The target was a kinase from Eubacteriales, possibly a single domain of it: MRLEKLQNLLKEKRFPFTYSEEDGCGSIDFEYRGVAYHVWEFFDDDIWGAETNVKNMGRHEDLFGEYEREIIDIVQTWN

The starting binder was this nanobody, numbered sequentially along its chain: EVQLVESGGGVVQPGGSLRLSCAASGFTLRRGSLYWYRQAAGIERELIASIFGPRRIDYVDSVKGRFTISRDNSENTMYLQMNSLRAEDTGLYYCAKRSYVRDEVTGEILVFDYWGQGTLVTVSS

Here is the predicted structure of the unmutated complex.
């Protein structure tokens, strides 16, 4: 199971979400204030990353490095 | 080592349909970010459809509702189903795979694409 810290945060905040996993990569789709957000991991060319619209005001982008922590830091402030 | 080969192009009447294939080798298709582009004579390549991860599919407005991108991981092949074809859909159709590499000097992640050779689609009366 992947993105466990983010999944736990979404449970604590009671944001509806789904989790799926394909080829060892986790995917989260969730809703906040009527907006659909996603965090989709990839592992390609020996590089971990995630495509998400959580950062940068809902624009889609690729994140590398400690991306789960970056996303948690943002979502932690949402109510 | 990464190789993409398009097929399925041809001549079709307006309102007709074609199904393009992109056969991949040198990587597992289900993990990659995959794209269809087209290029009409005298203009720049246009991104028309993309598929990423389990659920993200995006289309440019001009093909929404007419084109469908899909992926068959067991055959390592991506498809573009093109319905209700129009004369303006004429062009070379390319598939592309987005790839990533860490720069040895700076440590930053570089993003680049591998391209197929293209398959020609002609929509004419």
């Amino acid at each position: 199971m992947r993105l466990e810290k983010l999944q736990n945060l979404l449970k604590e905040k009671r944001f509806p979400f789904t989790y799926s996993e394909e080829d060892g990569c986790g995917s989260i789709d969730f809703e906040y204030r009527g907006v659909a957000y996603h965090v989709w991991e990839f592992f390609d060319d020996d590089i971990w990353g995630a495509e998400t619209n959580v950062k940068n005001m809902g624009r889609h982008e690729d994140l590398f490095g400690e991306y789960e922590r970056e996303i948690i830091d943002i979502v932690q402030t949402w109510n | 080592e990464v190789q993409l080969v398009e097929s399925g192009g041809g001549v079709v009447q307006p309102g007709g349909s074609l199904r393009l294939s992109c056969a991949a080798s040198g990587f597992t298709l289900r993990r990659g970010s995959l794209y269809w582009y087209r290029q009409a004579a005298g203009i720049e390549r246009e991104l028309i459809a993309s598929i990423f991860g389990p659920r993200r599919i995006d289309y440019v407005d001009s093909v929404k509702g007419r084109f469908t991108i899909s992926r068959d991981n067991s055959e390592n092949t991506m498809y573009l189903q093109m319905n209700s074809l129009r004369a303006e859909d004429t062009g070379l159709y390319y598939c592309a795979k987005r790839s990533y590499v860490r720069d040895e000097v700076t440590g930053e992640i570089l993003v680049f694409d591998y391209w197929g050779q293209g398959t020609l689609v002609t929509v004419s009366s």

Every structure here was computed rather than measured, and every change in binding reflects how a predictive model judged the interface.

The first trial changed binder Arg55 to Tyr in CDR2 and Ser99 to Lys in CDR3, a pair expected to hurt binding. Arg55 had rested against target Trp40, while Ser99 had only grazed target Asp45. The variant could not be placed reliably on the target, so its contacts offered no explanation. The starting design remained the reference, the design to build on and compare against.

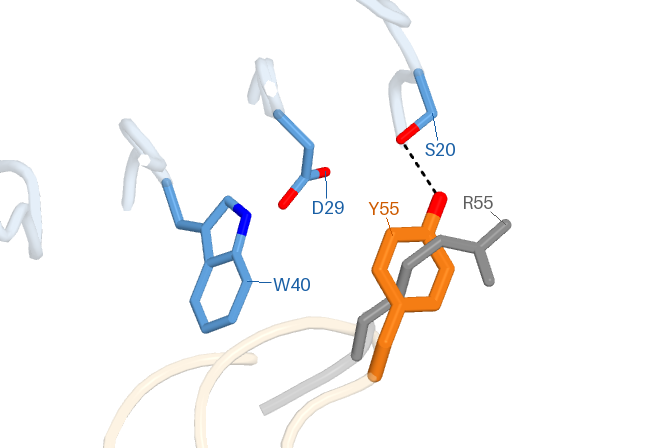
Binder Arg55 to Tyr is shown near target Ser20, Asp29 and Trp40, with the old side chain gray, the new one orange and target residues blue. Dashes in these pictures mark polar contacts in a single prediction; the description keeps to bonds found in a majority of the models.

The second trial took binder Pro54 to Glu, Arg56 to Pro and Ser99 to Asp. Together they were computed to be favorable, and all entered the reference. The local contacts did not explain why. Arg56 had lain against target Trp40 and formed a salt bridge with target Glu51, whereas proline merely brushed Trp40. Glu54 found no stable partner, and Asp99 sat near the like charges of target Asp44 and Asp45. The gain may have come from a shift in pose, which brought binder Ile57 against target Glu51 and His60 and let binder Arg31 hydrogen-bond to the backbone of target Glu41.

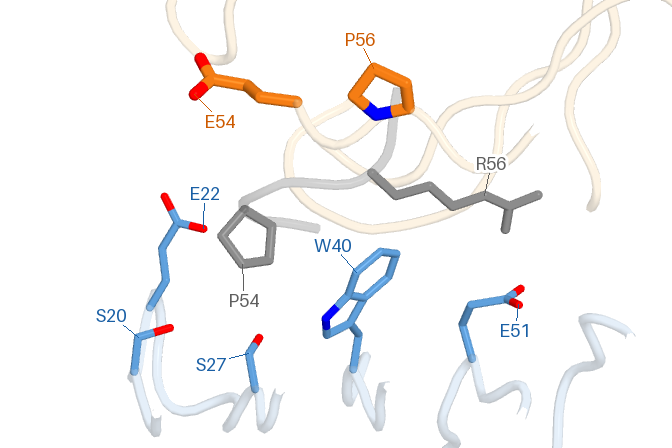
Binder Arg56 to Pro and Pro54 to Glu appear with target Glu22, Ser27, Trp40 and Glu51.

Next came binder Gly53 to Leu in CDR2, which was expected to hurt and was dropped. Neither residue made lasting contact with the target, but binder Asn73 lost its hydrogen bond to target Glu22, and binder Arg31 and Tyr100 picked up new contacts. The cost was probably indirect, since glycine allows loop shapes that leucine resists.

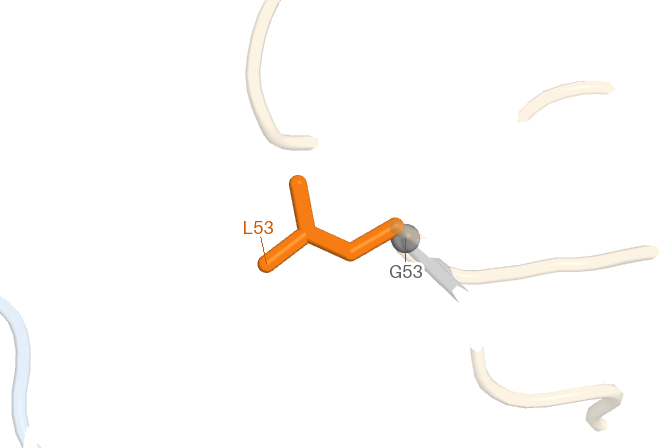
Binder Gly53 to Leu is shown, with no target residue near enough to draw.

The fourth trial combined binder Arg30 to Asn, Arg55 to Leu and Arg98 to Lys, and was computed to be strongly unfavorable. In the reference, Arg30 and Arg98 had formed salt bridges with target Asp23 and Asp62, respectively, and Arg55 had touched target Trp40 and hydrogen-bonded to target Ser27. With no trustworthy pose for the variant, no single replacement could be blamed, and none was kept.

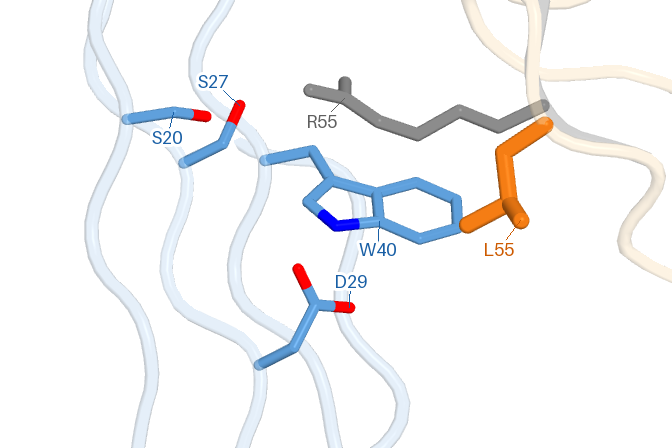
Binder Arg55 to Leu is laid onto the earlier pose beside target Ser20, Ser27, Asp29 and Trp40.

Changing binder Asp99 to Gly was expected to help, and this variant became the reference. The aspartate had faced target Asp44 and Asp45, so removing its charge probably relieved repulsion. Glycine itself hardly reached Asp45, but its binder neighbor Tyr100 settled against target Asp44 and made a backbone hydrogen bond to target Asp45.

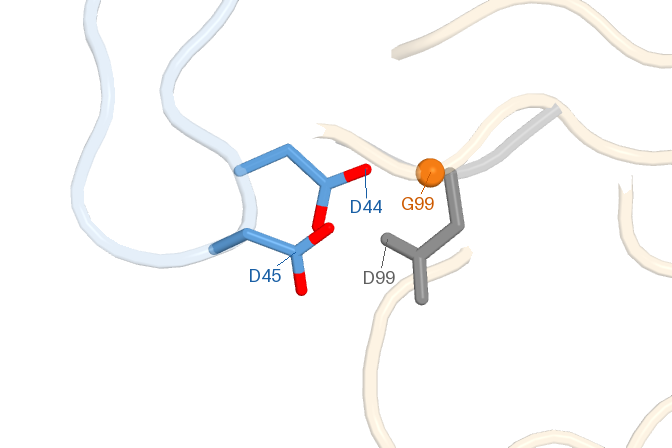
Binder Asp99 to Gly is shown beside target Asp44 and Asp45.

The sixth trial paired binder Arg30 to Gly in CDR1 with Tyr100 to Ser in CDR3. This was computed to be favorable, and both were carried forward. Arg30 had by then only skimmed target Glu22 and Asp23, and glycine lightly touched target Asp44. Tyr100 had contacted target Phe42, Asp44, Asp45, Asp62 and Phe64, while serine sat against target Ile47 and Phe64. Although binder Arg31 gave up some contacts, its backbone and that of Gly32 now hydrogen-bonded to target Asp44, and binder Ser33 bonded to target Glu51. The smaller residues may have let CDR1 settle closer, though their contributions could not be separated.

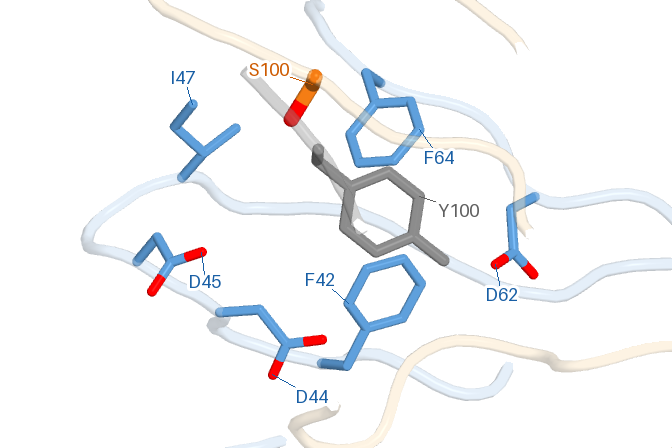
Binder Tyr100 to Ser appears among target Phe42, Asp44, Asp45, Ile47, Asp62 and Phe64.

Binder Gly30 to Arg, Arg31 to His and Ile109 to Val followed, and were expected to hurt badly. Histidine lay against target Phe42 and Asp44 without Arg31's salt bridges to target Glu22 and Asp23. Binder Arg30 gained a backbone hydrogen bond to Asp44 as Gly32 lost its own, and the shorter valine left target Ile47. Any of these might have mattered, and the reference stood.

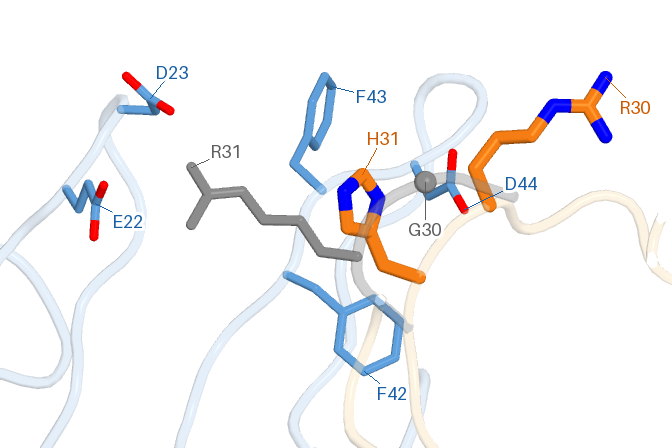
Binder Arg31 to His and Gly30 to Arg appear with target Glu22, Asp23, Phe42 and Asp44.

The eighth trial isolated binder Arg31 to His, which was computed to be about neutral and was not adopted. Histidine gave up the salt bridges but kept the backbone hydrogen bond to target Asp44 and bonded to it through the side chain too. The salt bridges therefore seemed replaceable, and the preceding loss probably involved the other replacements or their combination.

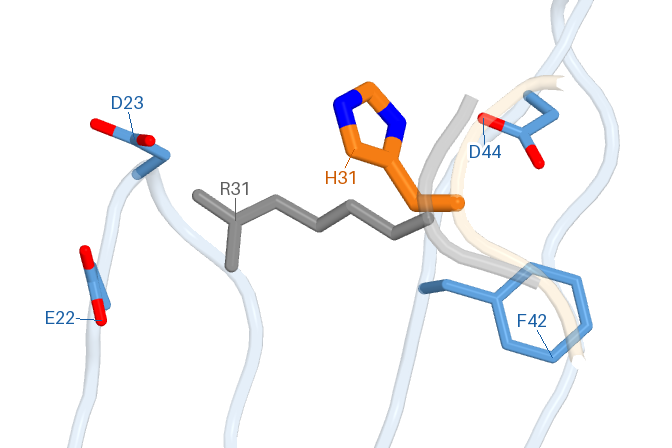
Binder Arg31 to His is drawn with target Glu22, Asp23, Phe42 and Asp44.

Binder Thr28 to Arg with Arg98 to Phe was computed to be very unfavorable and was set aside. Position 28 only grazed target Asp45 either way. Arg98, however, had made a salt bridge to target Glu61, bonded to the backbone of target Asp62 and leaned on target Phe64. Phenylalanine lay against target Arg59 and bonded to Asp62 backbone to backbone, in a shifted pose that parted binder Ile109 from target Ile47. Losing a positive charge beside an acidic strand plausibly contributed.

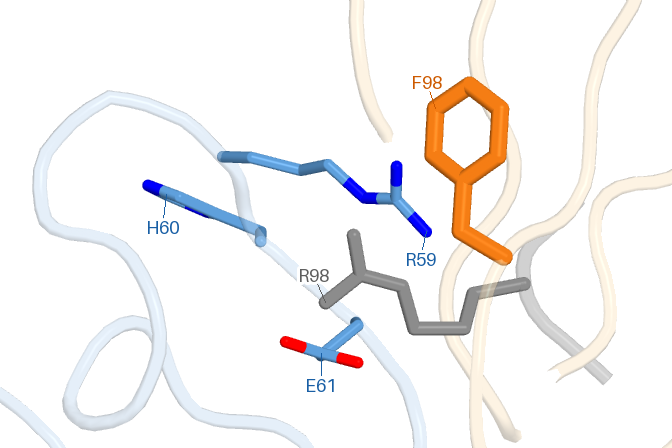
Binder Arg98 to Phe appears with target Arg59, His60 and Glu61, the old binder laid onto the new pose.

The tenth trial, binder Gly30 to Ala, Arg55 to Tyr and Ser100 to Asp, was expected to hurt greatly, leaving the reference unchanged. Gly30 had been near target Asp44, Arg55 against target Trp40, and Ser100 against target Ile47 and Phe64. A carboxylate might suit that greasy, acid-flanked patch poorly, but no dependable pose emerged to support the idea.

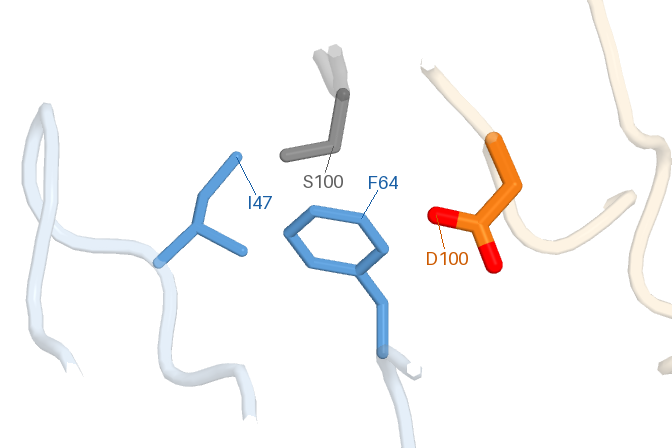
Binder Ser100 to Asp is laid onto the earlier pose beside target Ile47 and Phe64.

Then came binder Ile57 to Ser, Arg98 to Trp and Ser100 to Ile, a set computed to be strongly unfavorable and discarded. Ile57 had covered target Glu51 and His60, but serine scarcely reached His60. Tryptophan kept none of Arg98's contacts, and binder Ser33 lost its bond to Glu51. Since Ile100 still met target Ile47 and Phe64, positions 57 and 98 were the likelier causes.

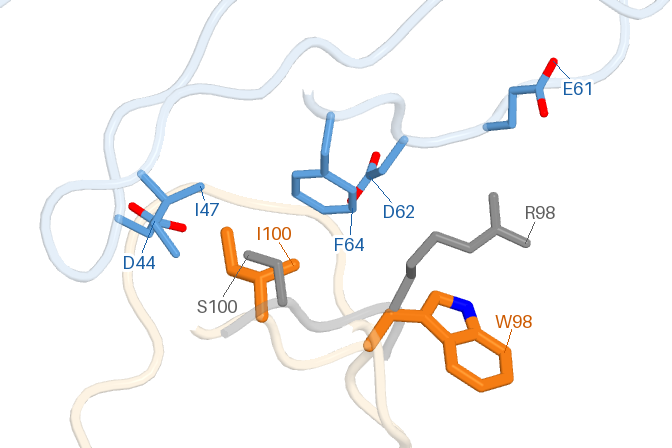
Binder Arg98 to Trp and Ser100 to Ile appear with target Ile47, Glu61, Asp62 and Phe64.

Within CDR3, binder Ser100 to Arg and Arg102 to Leu were together expected to hurt, and were not kept. Arg100 retained contact with target Ile47 and Phe64 and added salt bridges to target Asp44 and Asp45. Position 102 stayed at the fringe of the interface, while binder Ser50 lost its hydrogen bond to target His60. The contacts did not clearly explain the result, but new salt bridges were evidently no guarantee of better predicted binding.

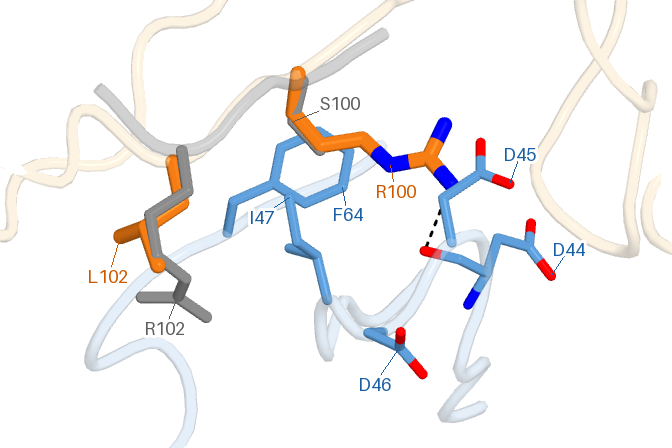
Binder Ser100 to Arg and Arg102 to Leu appear with target Asp44, Asp45, Asp46, Ile47 and Phe64.

The thirteenth trial changed binder Phe52 to Val and Ser100 to Val. It was computed to be highly unfavorable, so the reference stayed. Phe52, in CDR2, had spanned target Trp40, Phe42 and Glu51, and valine no longer reached Phe42. Binder Ser33, Ser50 and Arg98 also lost their polar links to target Glu51, His60 and Glu61, respectively. Val100 kept serine's partners, which pointed toward the missing aromatic ring without isolating it.

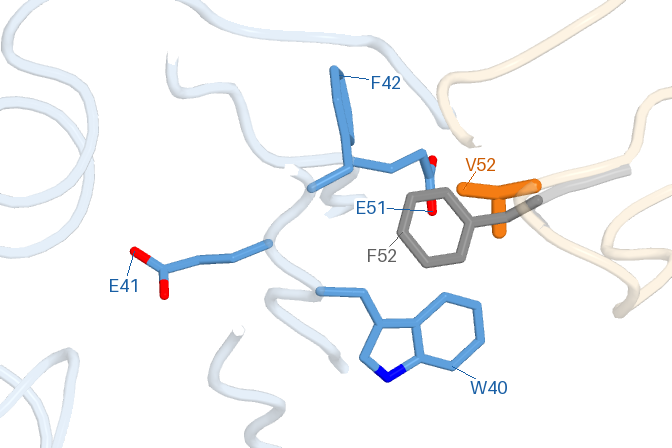
Binder Phe52 to Val is shown against target Trp40, Glu41, Phe42 and Glu51.

Binder Glu54 to Lys was expected to make little difference, and glutamate was retained. Neither side chain held a steady contact with the target, which probably explained why reversing the charge mattered so little, even with so acidic a partner.

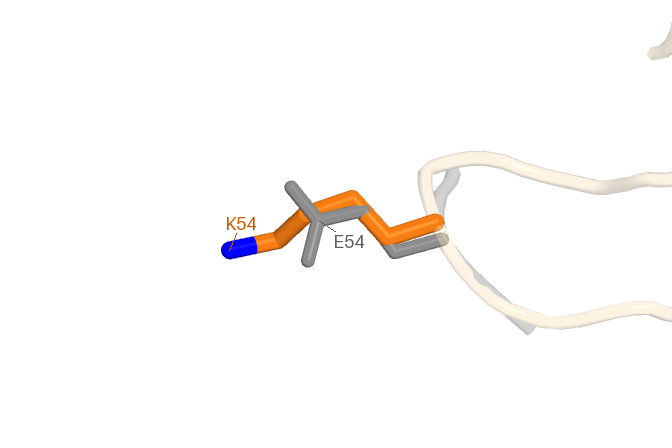
Binder Glu54 to Lys is shown, with no target residue within drawing range.

Binder Val111 to Ile, in CDR3, was computed to be essentially neutral, so valine stayed. Both branched hydrophobic side chains rested on target Phe64, and the extra carbon apparently added nothing useful.

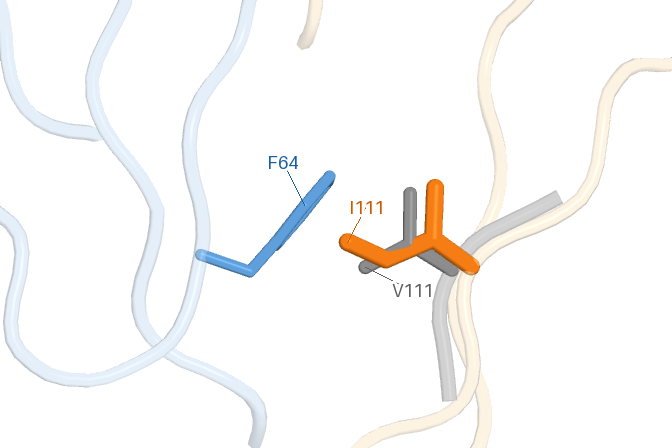
Binder Val111 to Ile is drawn beside target Phe64.

The sixteenth trial brought together binder Phe52 to Asn, Ile57 to Val and Ser100 to Ala, which were expected to hurt severely and were dropped. Asparagine touched target Trp40 and Glu51 but missed target Phe42, as valine had. Val57 kept target His60 and exchanged Glu51 for Trp40, while Ala100 preserved serine's contacts. Binder Ser33 and Ser50 again lost their bonds to Glu51 and His60. The repeated pattern suggested that the Phe52 ring helped seat the surrounding residues.

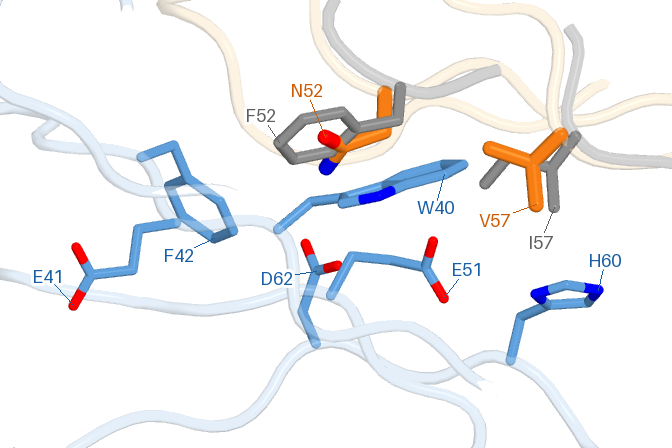
Binder Phe52 to Asn and Ile57 to Val appear with target Trp40, Phe42, Glu51 and His60.

Binder Gly32 to Leu, Asp58 to Glu and Gly99 to Lys were computed to be strongly unfavorable as a group, and none was adopted. Glu58 made fuller contact with target His60 than aspartate had, and Lys99 only brushed target Asp45. Binder positions 31 and 32 lost their backbone hydrogen bonds to target Asp44, and binder Ser33 lost its backbone bond to target Asp62. A bulky residue at 32 may have displaced CDR1, though the other replacements could have shared the blame.

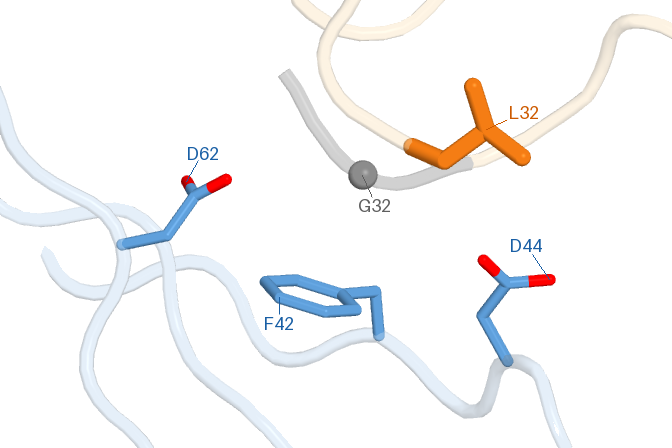
Binder Gly32 to Leu is shown near target Phe42, Asp44 and Asp62.

On its own, binder Arg55 to Tyr was expected neither to help nor to hurt, and arginine remained. Tyrosine gave up the contact with target Trp40 and found no other, so that contact seemed dispensable. This cast suspicion on the replacements that had accompanied it earlier, although the first trial had used a different reference.

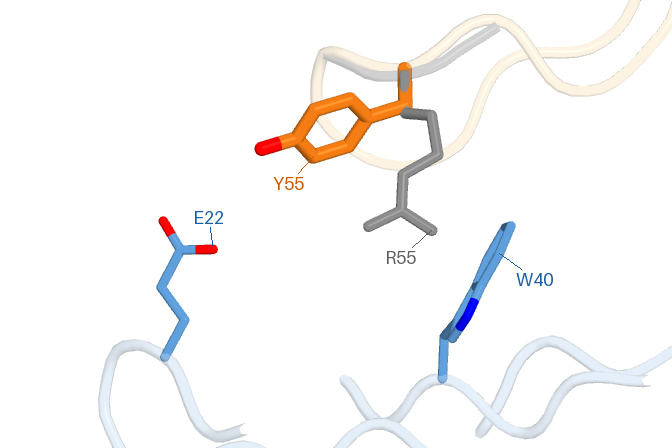
Binder Arg55 to Tyr is drawn with target Glu22 and Trp40.

The nineteenth trial joined binder Ser33 to Glu with Ser100 to Phe. The pair was computed to be roughly neutral, and the reference held. Ser33 had hydrogen-bonded to target Glu51 and Asp62, whereas glutamate put a like charge against Glu51. Phe100 spread over target Phe42, Asp44 and Phe64, with a backbone bond to target Asp45. The pose moved, separating binder Ser50 and Ile57 from target His60. Added aromatic packing may have offset the repulsion and lost contacts.

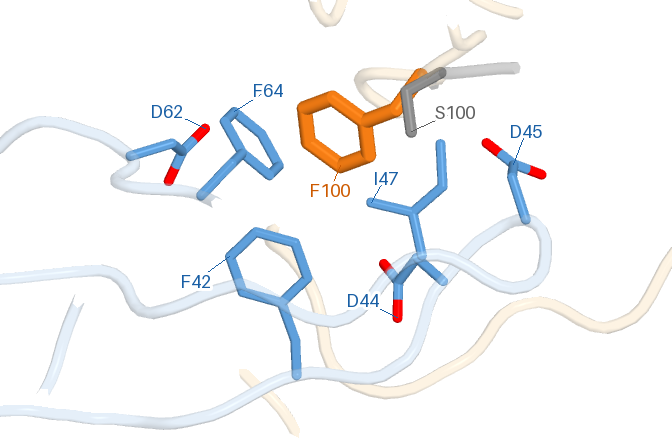
Binder Ser100 to Phe appears with target Phe42, Asp44, Asp45 and Phe64, the old binder laid onto the new pose.

The best design overall was thus the one from the sixth trial, carrying Arg30 to Gly, Pro54 to Glu, Arg56 to Pro, Ser99 to Gly and Tyr100 to Ser. Its binding was computed to be far more favorable than that of the starting nanobody, with moderate confidence in the modelled interface.

Its sequence was: EVQLVESGGGVVQPGGSLRLSCAASGFTLGRGSLYWYRQAAGIERELIASIFGERPIDYVDSVKGRFTISRDNSENTMYLQMNSLRAEDTGLYYCAKRGSVRDEVTGEILVFDYWGQGTLVTVSS

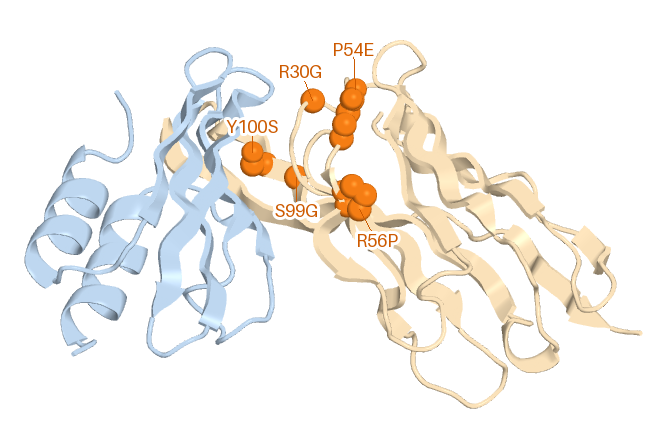
The whole final complex is shown with the target pale blue, the binder pale orange and side chains that differ from the start as orange spheres.

Against this target, the predictions favored a binder that covered the exposed hydrophobic residues and met the surrounding acids with well-placed hydrogen bonds. That meant an aromatic ring at binder position 52 over target Trp40 and Phe42, and branched hydrophobic side chains at binder 57 against target Glu51 and His60, at binder 109 against target Ile47 and at binder 111 against target Phe64. It also meant arginine at binder 98, reaching target Glu61 and Asp62. In CDR1, small residues at 30 and 32 went with backbone bonds to target Asp44, while binder Ser33 and, in CDR2, Ser50 supplied hydroxyls for target Glu51 and His60. Most of these preferences were inferred from combined replacements. The clearest isolated gain was glycine over aspartate at binder 99, and serine sufficed beside it at 100.

The predictions tolerated the single replacements tried at binder 31, 54, 55 and 111. They disfavored leucine at binder 53, an acid at binder 99 facing target Asp44 and Asp45, and every combination that removed binder Phe52 or Arg98 or enlarged binder Gly30 or Gly32. Acidic as the target was, they favored a close fit over simply adding positive charge.